User: The target is a HIRAN domain-containing protein from Adlercreutzia, with this sequence: MANAPKSIRVVENTTVAGTRHVPAMAAIAEGYGKGDRLSLVRDAANPHDGWAVEVRDGADRRIGYVSCECNEFVARLIDGGKSVEGRLTDKEQIGSWTRLVMEVVLND

The starting design is an 89-residue minibinder: NNDADINPDAPPTERQVLDLISGVIRFARKQGLDSIDVKNLIKFVKLAKKEPKYQRVFKKLLRAARKGKLTNSHMAEMARLVREAEAAQ

The two are predicted to dock like this:
């Protein structure tokens, strides 16, 4: 019954930053699938980056941050009261690095 | 809604940037698009914050965005200016 677009992609591909720092990330990621929803949580008080936005999985576990290449745009949408989320588009184990790629969508 | 905050001699404010972004998203939805490439939009915002010569075009786009009157010509002009600025680098 939903004939109108419910979401619009505002970032098509971005790597989730900082997955290297998540304990047991490779094991955790085994349960992830393409299309999984990722929560984007504003971290406005971050002392290292005023545009910081956390990426969290379906268990509300922080798995990284929105890349600095686009986090200002995403943070501005969140700060402006817009509803945004991530959607996992790719995962790959590259040696010890779990590479997670997502798109960012605006739900309105 | 109203343009009382537009100062022709000042760089864009944070509120103005959000309003332009929101207007571009609304324009994309009216065109039936399911995605937008925001890279040119962000690059244009950065140009307008740094260089006075882009401020007139920014304010034109902002006024149209707030009124829901953005057009393909507006979007093309923005993209052209970003390409020109990058080519000058």

Where does it sit on the target?

Expert: Its first two helices cover a hydrophobic patch formed by target Val10, Phe73 and Leu106, with Arg76 at the rim. The loop between them pairs with the target strand carrying Arg9. All structures and binding outcomes here are computed predictions, not assay measurements.

User: Binder Ile21 rests against target Phe73. Does the I21V variant bind less well than the starting design?

Expert: Yes, it is predicted to bind less well, so the start remains the parent, the design that each mutation builds on. No reliable pose emerges, though the shorter valine may leave a gap.

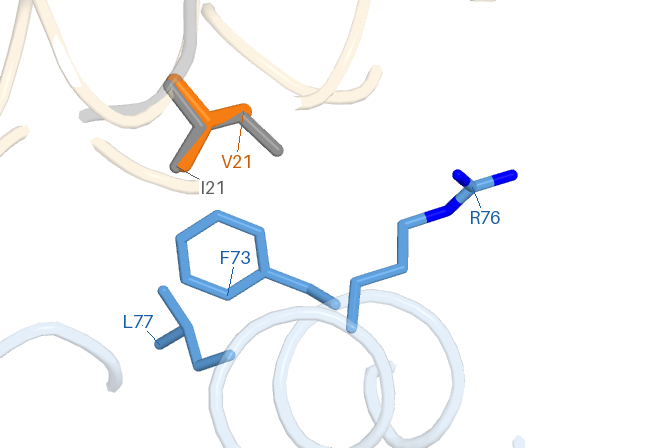
I21V near target Phe73, Arg76 and Leu77, with the old side chain gray, the new one orange and target residues blue. These views use one predicted model apiece and draw its polar contacts as dashes; some don't hold up in repeat predictions, and the text doesn't count them.

User: Binder Ser22 only grazes target Lys82. Suppose S22L were present. Would this become a poorer binder?

Expert: No, a better one by prediction, and it becomes the parent. Leu22 lies against target Lys82, probably using its longer reach to cover the lysine's hydrocarbon stem.

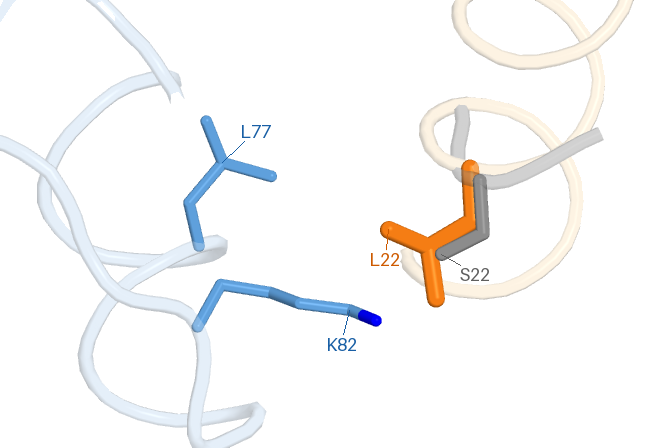
S22L beside target Leu77 and Lys82.

User: Binder Ile25 contacts target Leu77 and Leu106. I'm curious whether I25W holds the target more firmly than the parent does.

Expert: No, far less firmly in the prediction. The variant cannot be placed with confidence; plausibly, the indole ring is too bulky for this space.

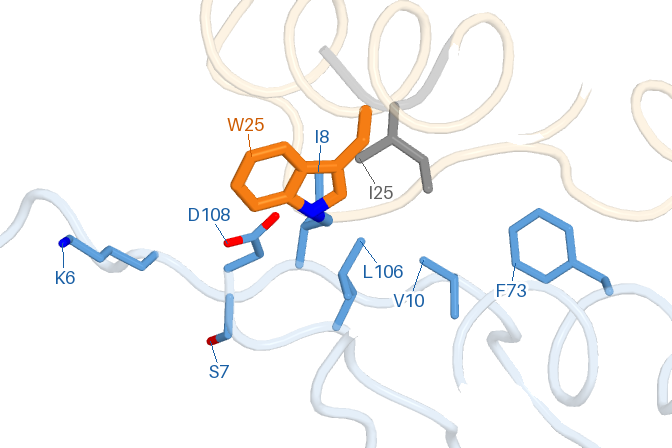
I25W among target Ile8, Val10, Phe73 and Leu106.

User: Binder Glu14 forms a salt bridge with target Arg76. Is E14S neutral for binding?

Expert: No, it's predicted to be beneficial, and it is carried forward. Ser14 hardly reaches Arg76, but binder Ile21 and Ile42 gain packing with target Leu77 and Cys70, respectively, and binder Lys49 forms a salt bridge with target Glu72. A smaller residue may let both helices settle better.

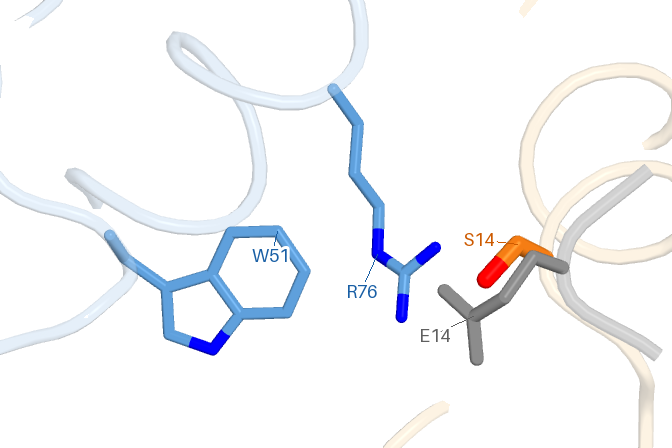
E14S near target Trp51 and Arg76.

User: Binder Asp34, in the loop, meets target Arg9 through a backbone hydrogen bond and a salt bridge. Would D34Q make a stronger or weaker binder?

Expert: Weaker, as modelled. Gln34 keeps the backbone bond and loses the salt bridge, though that alone doesn't establish the cause.

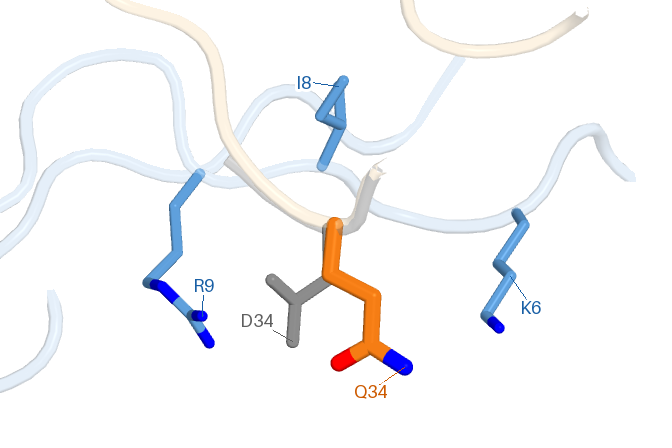
D34Q beside target Lys6, Ile8 and Arg9.

User: Binder Ile21 now touches target Phe73, Arg76 and Leu77. Does I21T bind less well than the parent?

Expert: Yes, predicted binding falls. Of those three, Thr21 keeps only Phe73. New contacts elsewhere, including hydrogen bonds from binder Ser14 to target Arg76, apparently cannot make up for a smaller, more polar residue on the patch.

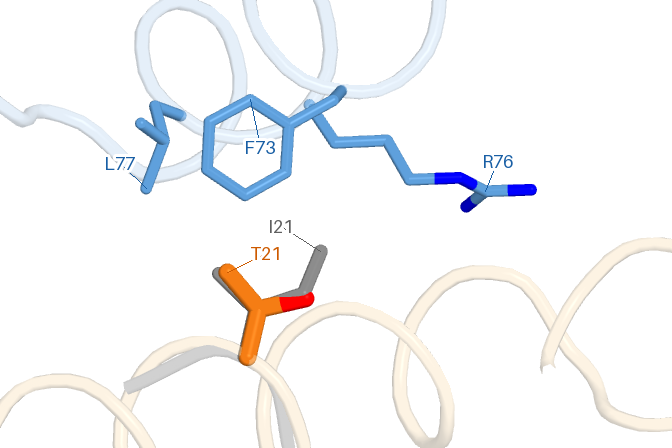
I21T with target Phe73, Arg76 and Leu77.

User: Binder Val38, in the second helix, sits against target Val10, Val11 and Phe73. With V38S, would the binder be poorer?

Expert: No, it is computed to be better, and this is the new parent. Ser38 stays against Phe73 and hydrogen-bonds to the backbone of Val10, while binder Ile36 also reaches Phe73. The hydroxyl likely helps by satisfying a backbone group on the target strand, which valine's side chain cannot do.

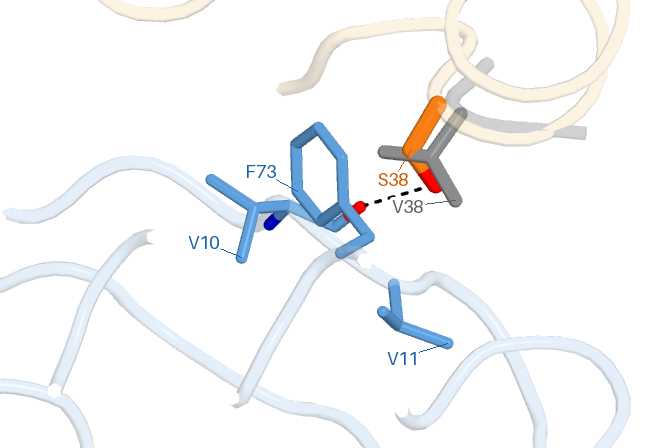
V38S next to target Val10, Val11 and Phe73.

User: Binder Asp34 still has both links to target Arg9. Does D34W leave the target more firmly bound?

Expert: No, about as firmly in the prediction, so the parent stays. Trp34 retains the backbone bond without the salt bridge, suggesting that the charge pair is dispensable in this parent.

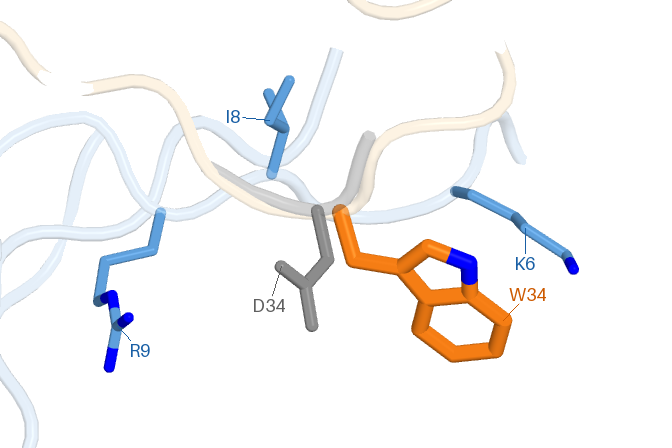
D34W beside target Lys6, Ile8 and Arg9.

User: Binder Ile21 currently leans on target Phe73 and Arg76. Is I21K a neutral change?

Expert: No, it's predicted to be highly detrimental. Lys21 still meets Phe73, but the binder shifts, and its Val17, Leu18 and Leu22 lose their respective contacts with target Arg76, Gly80 and Lys82. Burying a charge on a hydrophobic surface is probably costly.

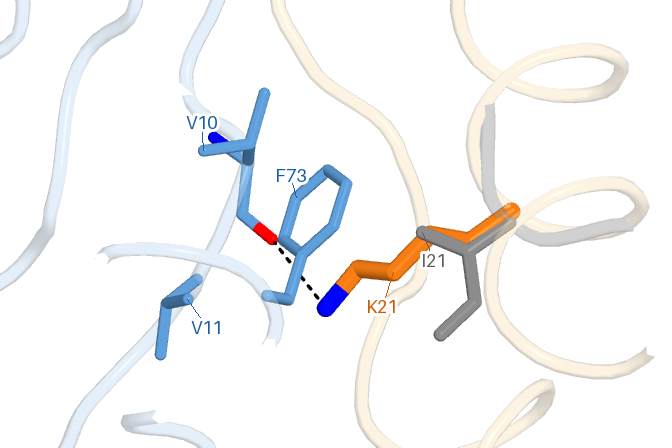
I21K near target Val10, Val11 and Phe73, with the old binder overlaid on the new pose.

User: Binder Lys49 pairs with target Glu72 but also lies near the positive Arg76. Would you call K49R stronger or weaker?

Expert: Neither; predicted binding is comparable, and lysine stays. Arg49 has the same salt bridge and the same like-charged neighbor, so the balance presumably changes little.

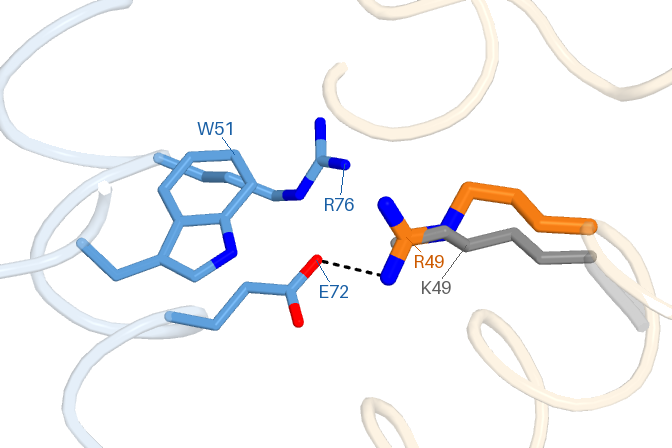
K49R with target Trp51, Glu72 and Arg76.

User: D34K reverses the charge of binder Asp34, the partner of target Arg9. Does this variant bind less well?

Expert: No, about as well by prediction, and it isn't adopted. Lys34 preserves just the backbone bond. Since tryptophan and lysine both give up the salt bridge harmlessly, these contacts don't explain glutamine's setback in the earlier parent.

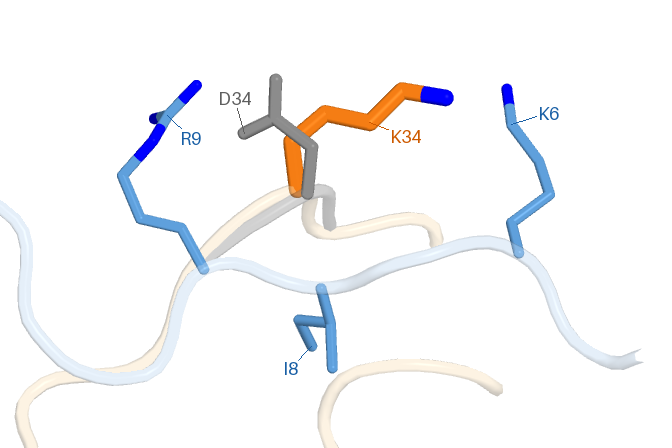
D34K beside target Lys6, Ile8 and Arg9.

User: Binder Ile25 lies against target Leu106. Suppose I25D were present. Would binding be poorer?

Expert: Yes, it is expected to be far poorer. Asp25 still touches Leu106, but binder Leu18 loses target Gly80, and binder Arg29 loses target Pro5 and Asp108. Stripping water from a carboxylate among nonpolar residues is the likely penalty.

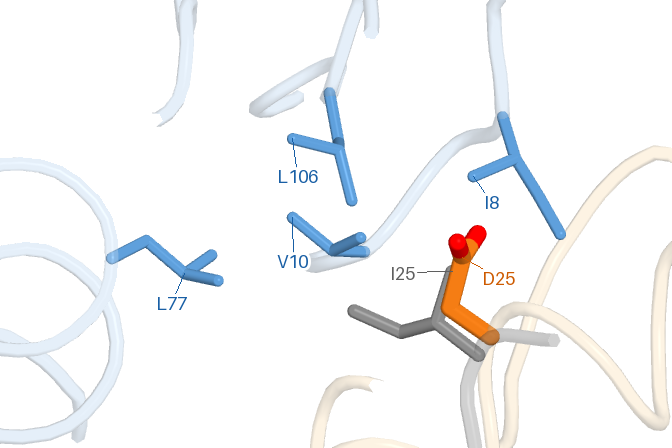
I25D among target Ile8, Val10, Leu77 and Leu106.

User: Binder Ser14 makes only glancing contact with target Arg76. Does S14V give a firmer hold?

Expert: No, a looser one is predicted. Val14 likewise just skims Arg76, and binder Leu18 comes off target Gly80. A branched, nonpolar residue may fit this polar rim poorly.

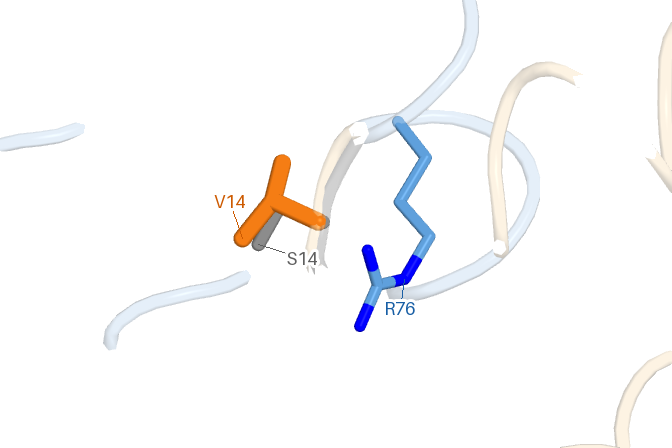
S14V near target Arg76.

User: And is S14Y, replacing that same lightly engaged serine, neutral?

Expert: No, it's detrimental to modelled binding. Tyr14 lies against target Trp51 and Arg76 and hydrogen-bonds to Asp79, so the contacts don't account for the decline. Together with glutamate and valine, it suggests that this position prefers something small.

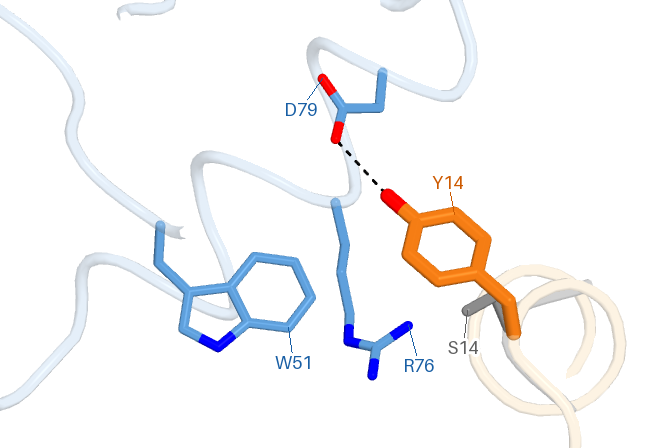
S14Y with target Trp51, Arg76 and Asp79.

User: Binder Leu18 covers target Gly80. If L18H were made, would the result be stronger or weaker?

Expert: Weaker, according to the prediction. His18 only brushes target Arg76 and Gly80, and binder Arg29 loses contacts too. Glycine leaves a shallow hollow on a helix, which leucine may fill better than a flat, polar ring.

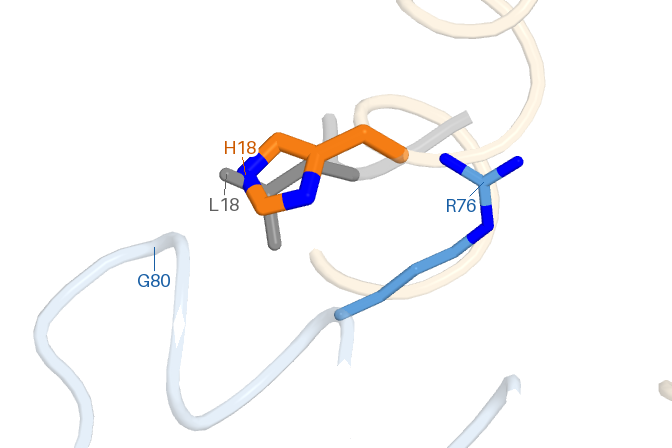
L18H beside target Arg76 and Gly80.

User: Binder Val17 rests on target Arg76. Does V17I bind less well than the parent?

Expert: No, it is predicted to bind better, and the mutation is kept. Ile17 stays on Arg76, binder Ser14 gains a hydrogen bond to that arginine, and binder Ile42 regains target Cys70, although some packing elsewhere is lost. The extra carbon may support the arginine's stem better.

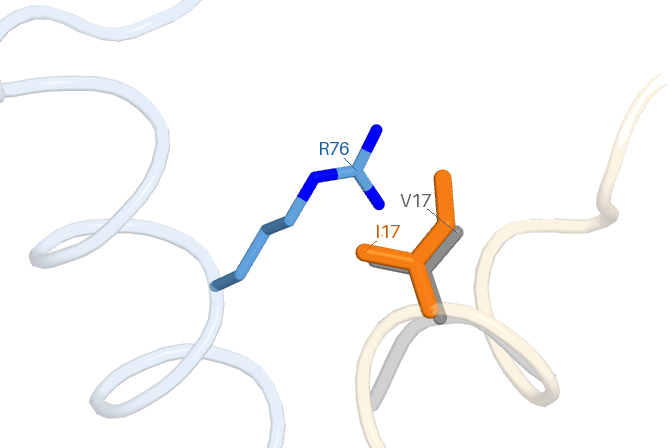
V17I against target Arg76.

User: Binder Ile42 touches target Cys70 and Phe73. Would I42L make a poorer binder?

Expert: No, one about as good in the prediction, so isoleucine remains. Leu42 meets target Glu72 instead, while binder Ile36 and Leu41 pick up Phe73. These gains seem to offset the contacts lost.

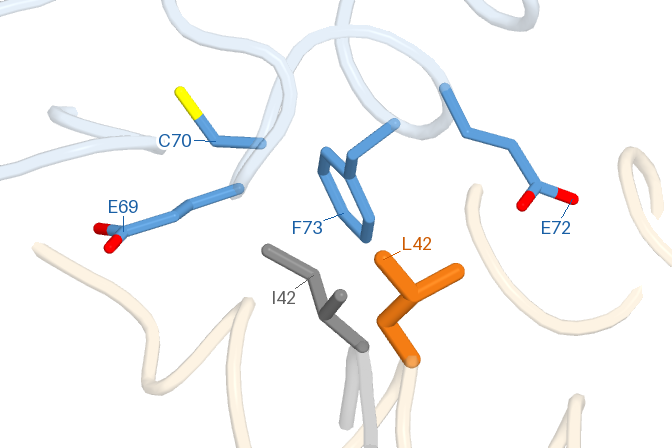
I42L among target Glu69, Cys70, Glu72 and Phe73.

User: Binder Lys49 still sits by target Glu72 and Arg76. I wonder whether K49Q binds more firmly.

Expert: No, just as firmly, as computed, and the parent is unchanged. Gln49 scarcely contacts either residue. Removing an attraction and a repulsion together may roughly cancel out.

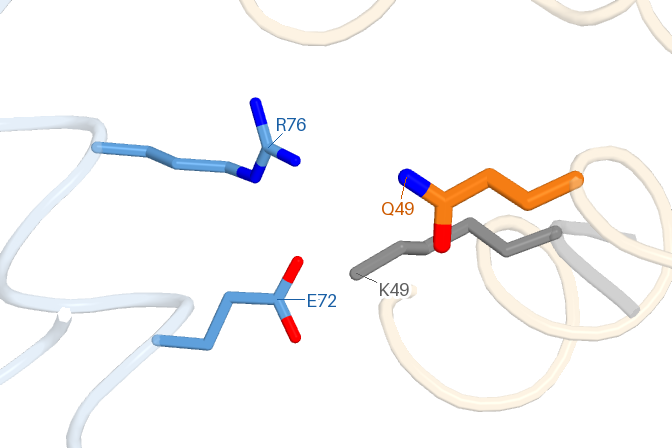
K49Q near target Glu72 and Arg76.

User: In this parent, binder Leu18 only grazes target Arg76 and Gly80. Is L18Q neutral?

Expert: No, it's predicted to be detrimental. Gln18 lies against Arg76 and hydrogen-bonds to its backbone, but binder Ile25 loses target Val10. As with histidine, a polar group here may not repay the cost of shedding water.

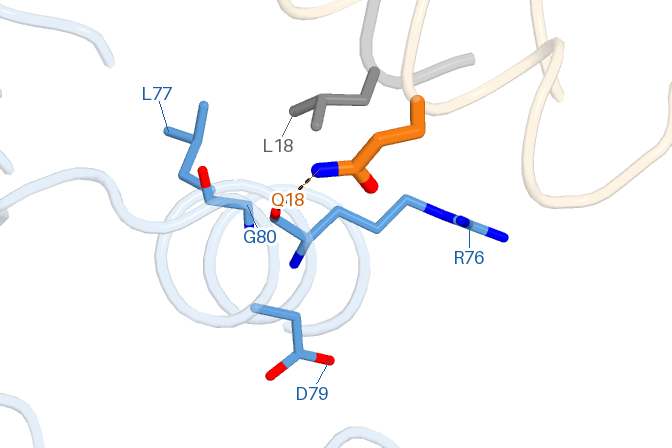
L18Q with target Arg76, Leu77, Asp79 and Gly80.

User: Which design comes out best overall?

Expert: The E14S/V17I/S22L/V38S variant, which has a confidently modelled interface and is predicted to bind far better than the start. Its sequence is: NNDADINPDAPPTSRQILDLILGVIRFARKQGLDSIDSKNLIKFVKLAKKEPKYQRVFKKLLRAARKGKLTNSHMAEMARLVREAEAAQ

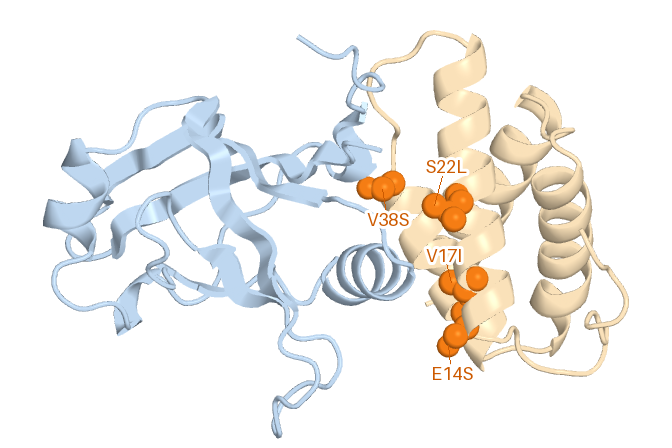
The whole final complex, with the target pale blue, the binder pale orange and the E14S/V17I/S22L/V38S side chains as orange spheres.

User: What does this target want from a binder?

Expert: The predictions favor a first helix lined with medium-sized aliphatic side chains. Binder Ile21 on target Phe73 and Leu77, and binder Ile25 on target Val10 and Leu106, form the core. Around them, they favor Ile17 against target Arg76, Leu22 against target Lys82, Leu18 near target Gly80, and a small serine at binder position 14.

Along the target strand, the favored design bonds to the backbone: binder residues 34 and 36 pair with target Arg9, and binder Ser38 reaches target Val10. Salt bridges appear less important. Binder position 49 accepts arginine or glutamine, 42 accepts leucine, and 34 accepts tryptophan or lysine, although glutamine fares worse there.

The changes to avoid, on these predictions, are charges at binder positions 21 and 25, tryptophan at 25, smaller residues at 21, polar residues at 18 and larger ones at 14. An added contact does not by itself mean better predicted binding.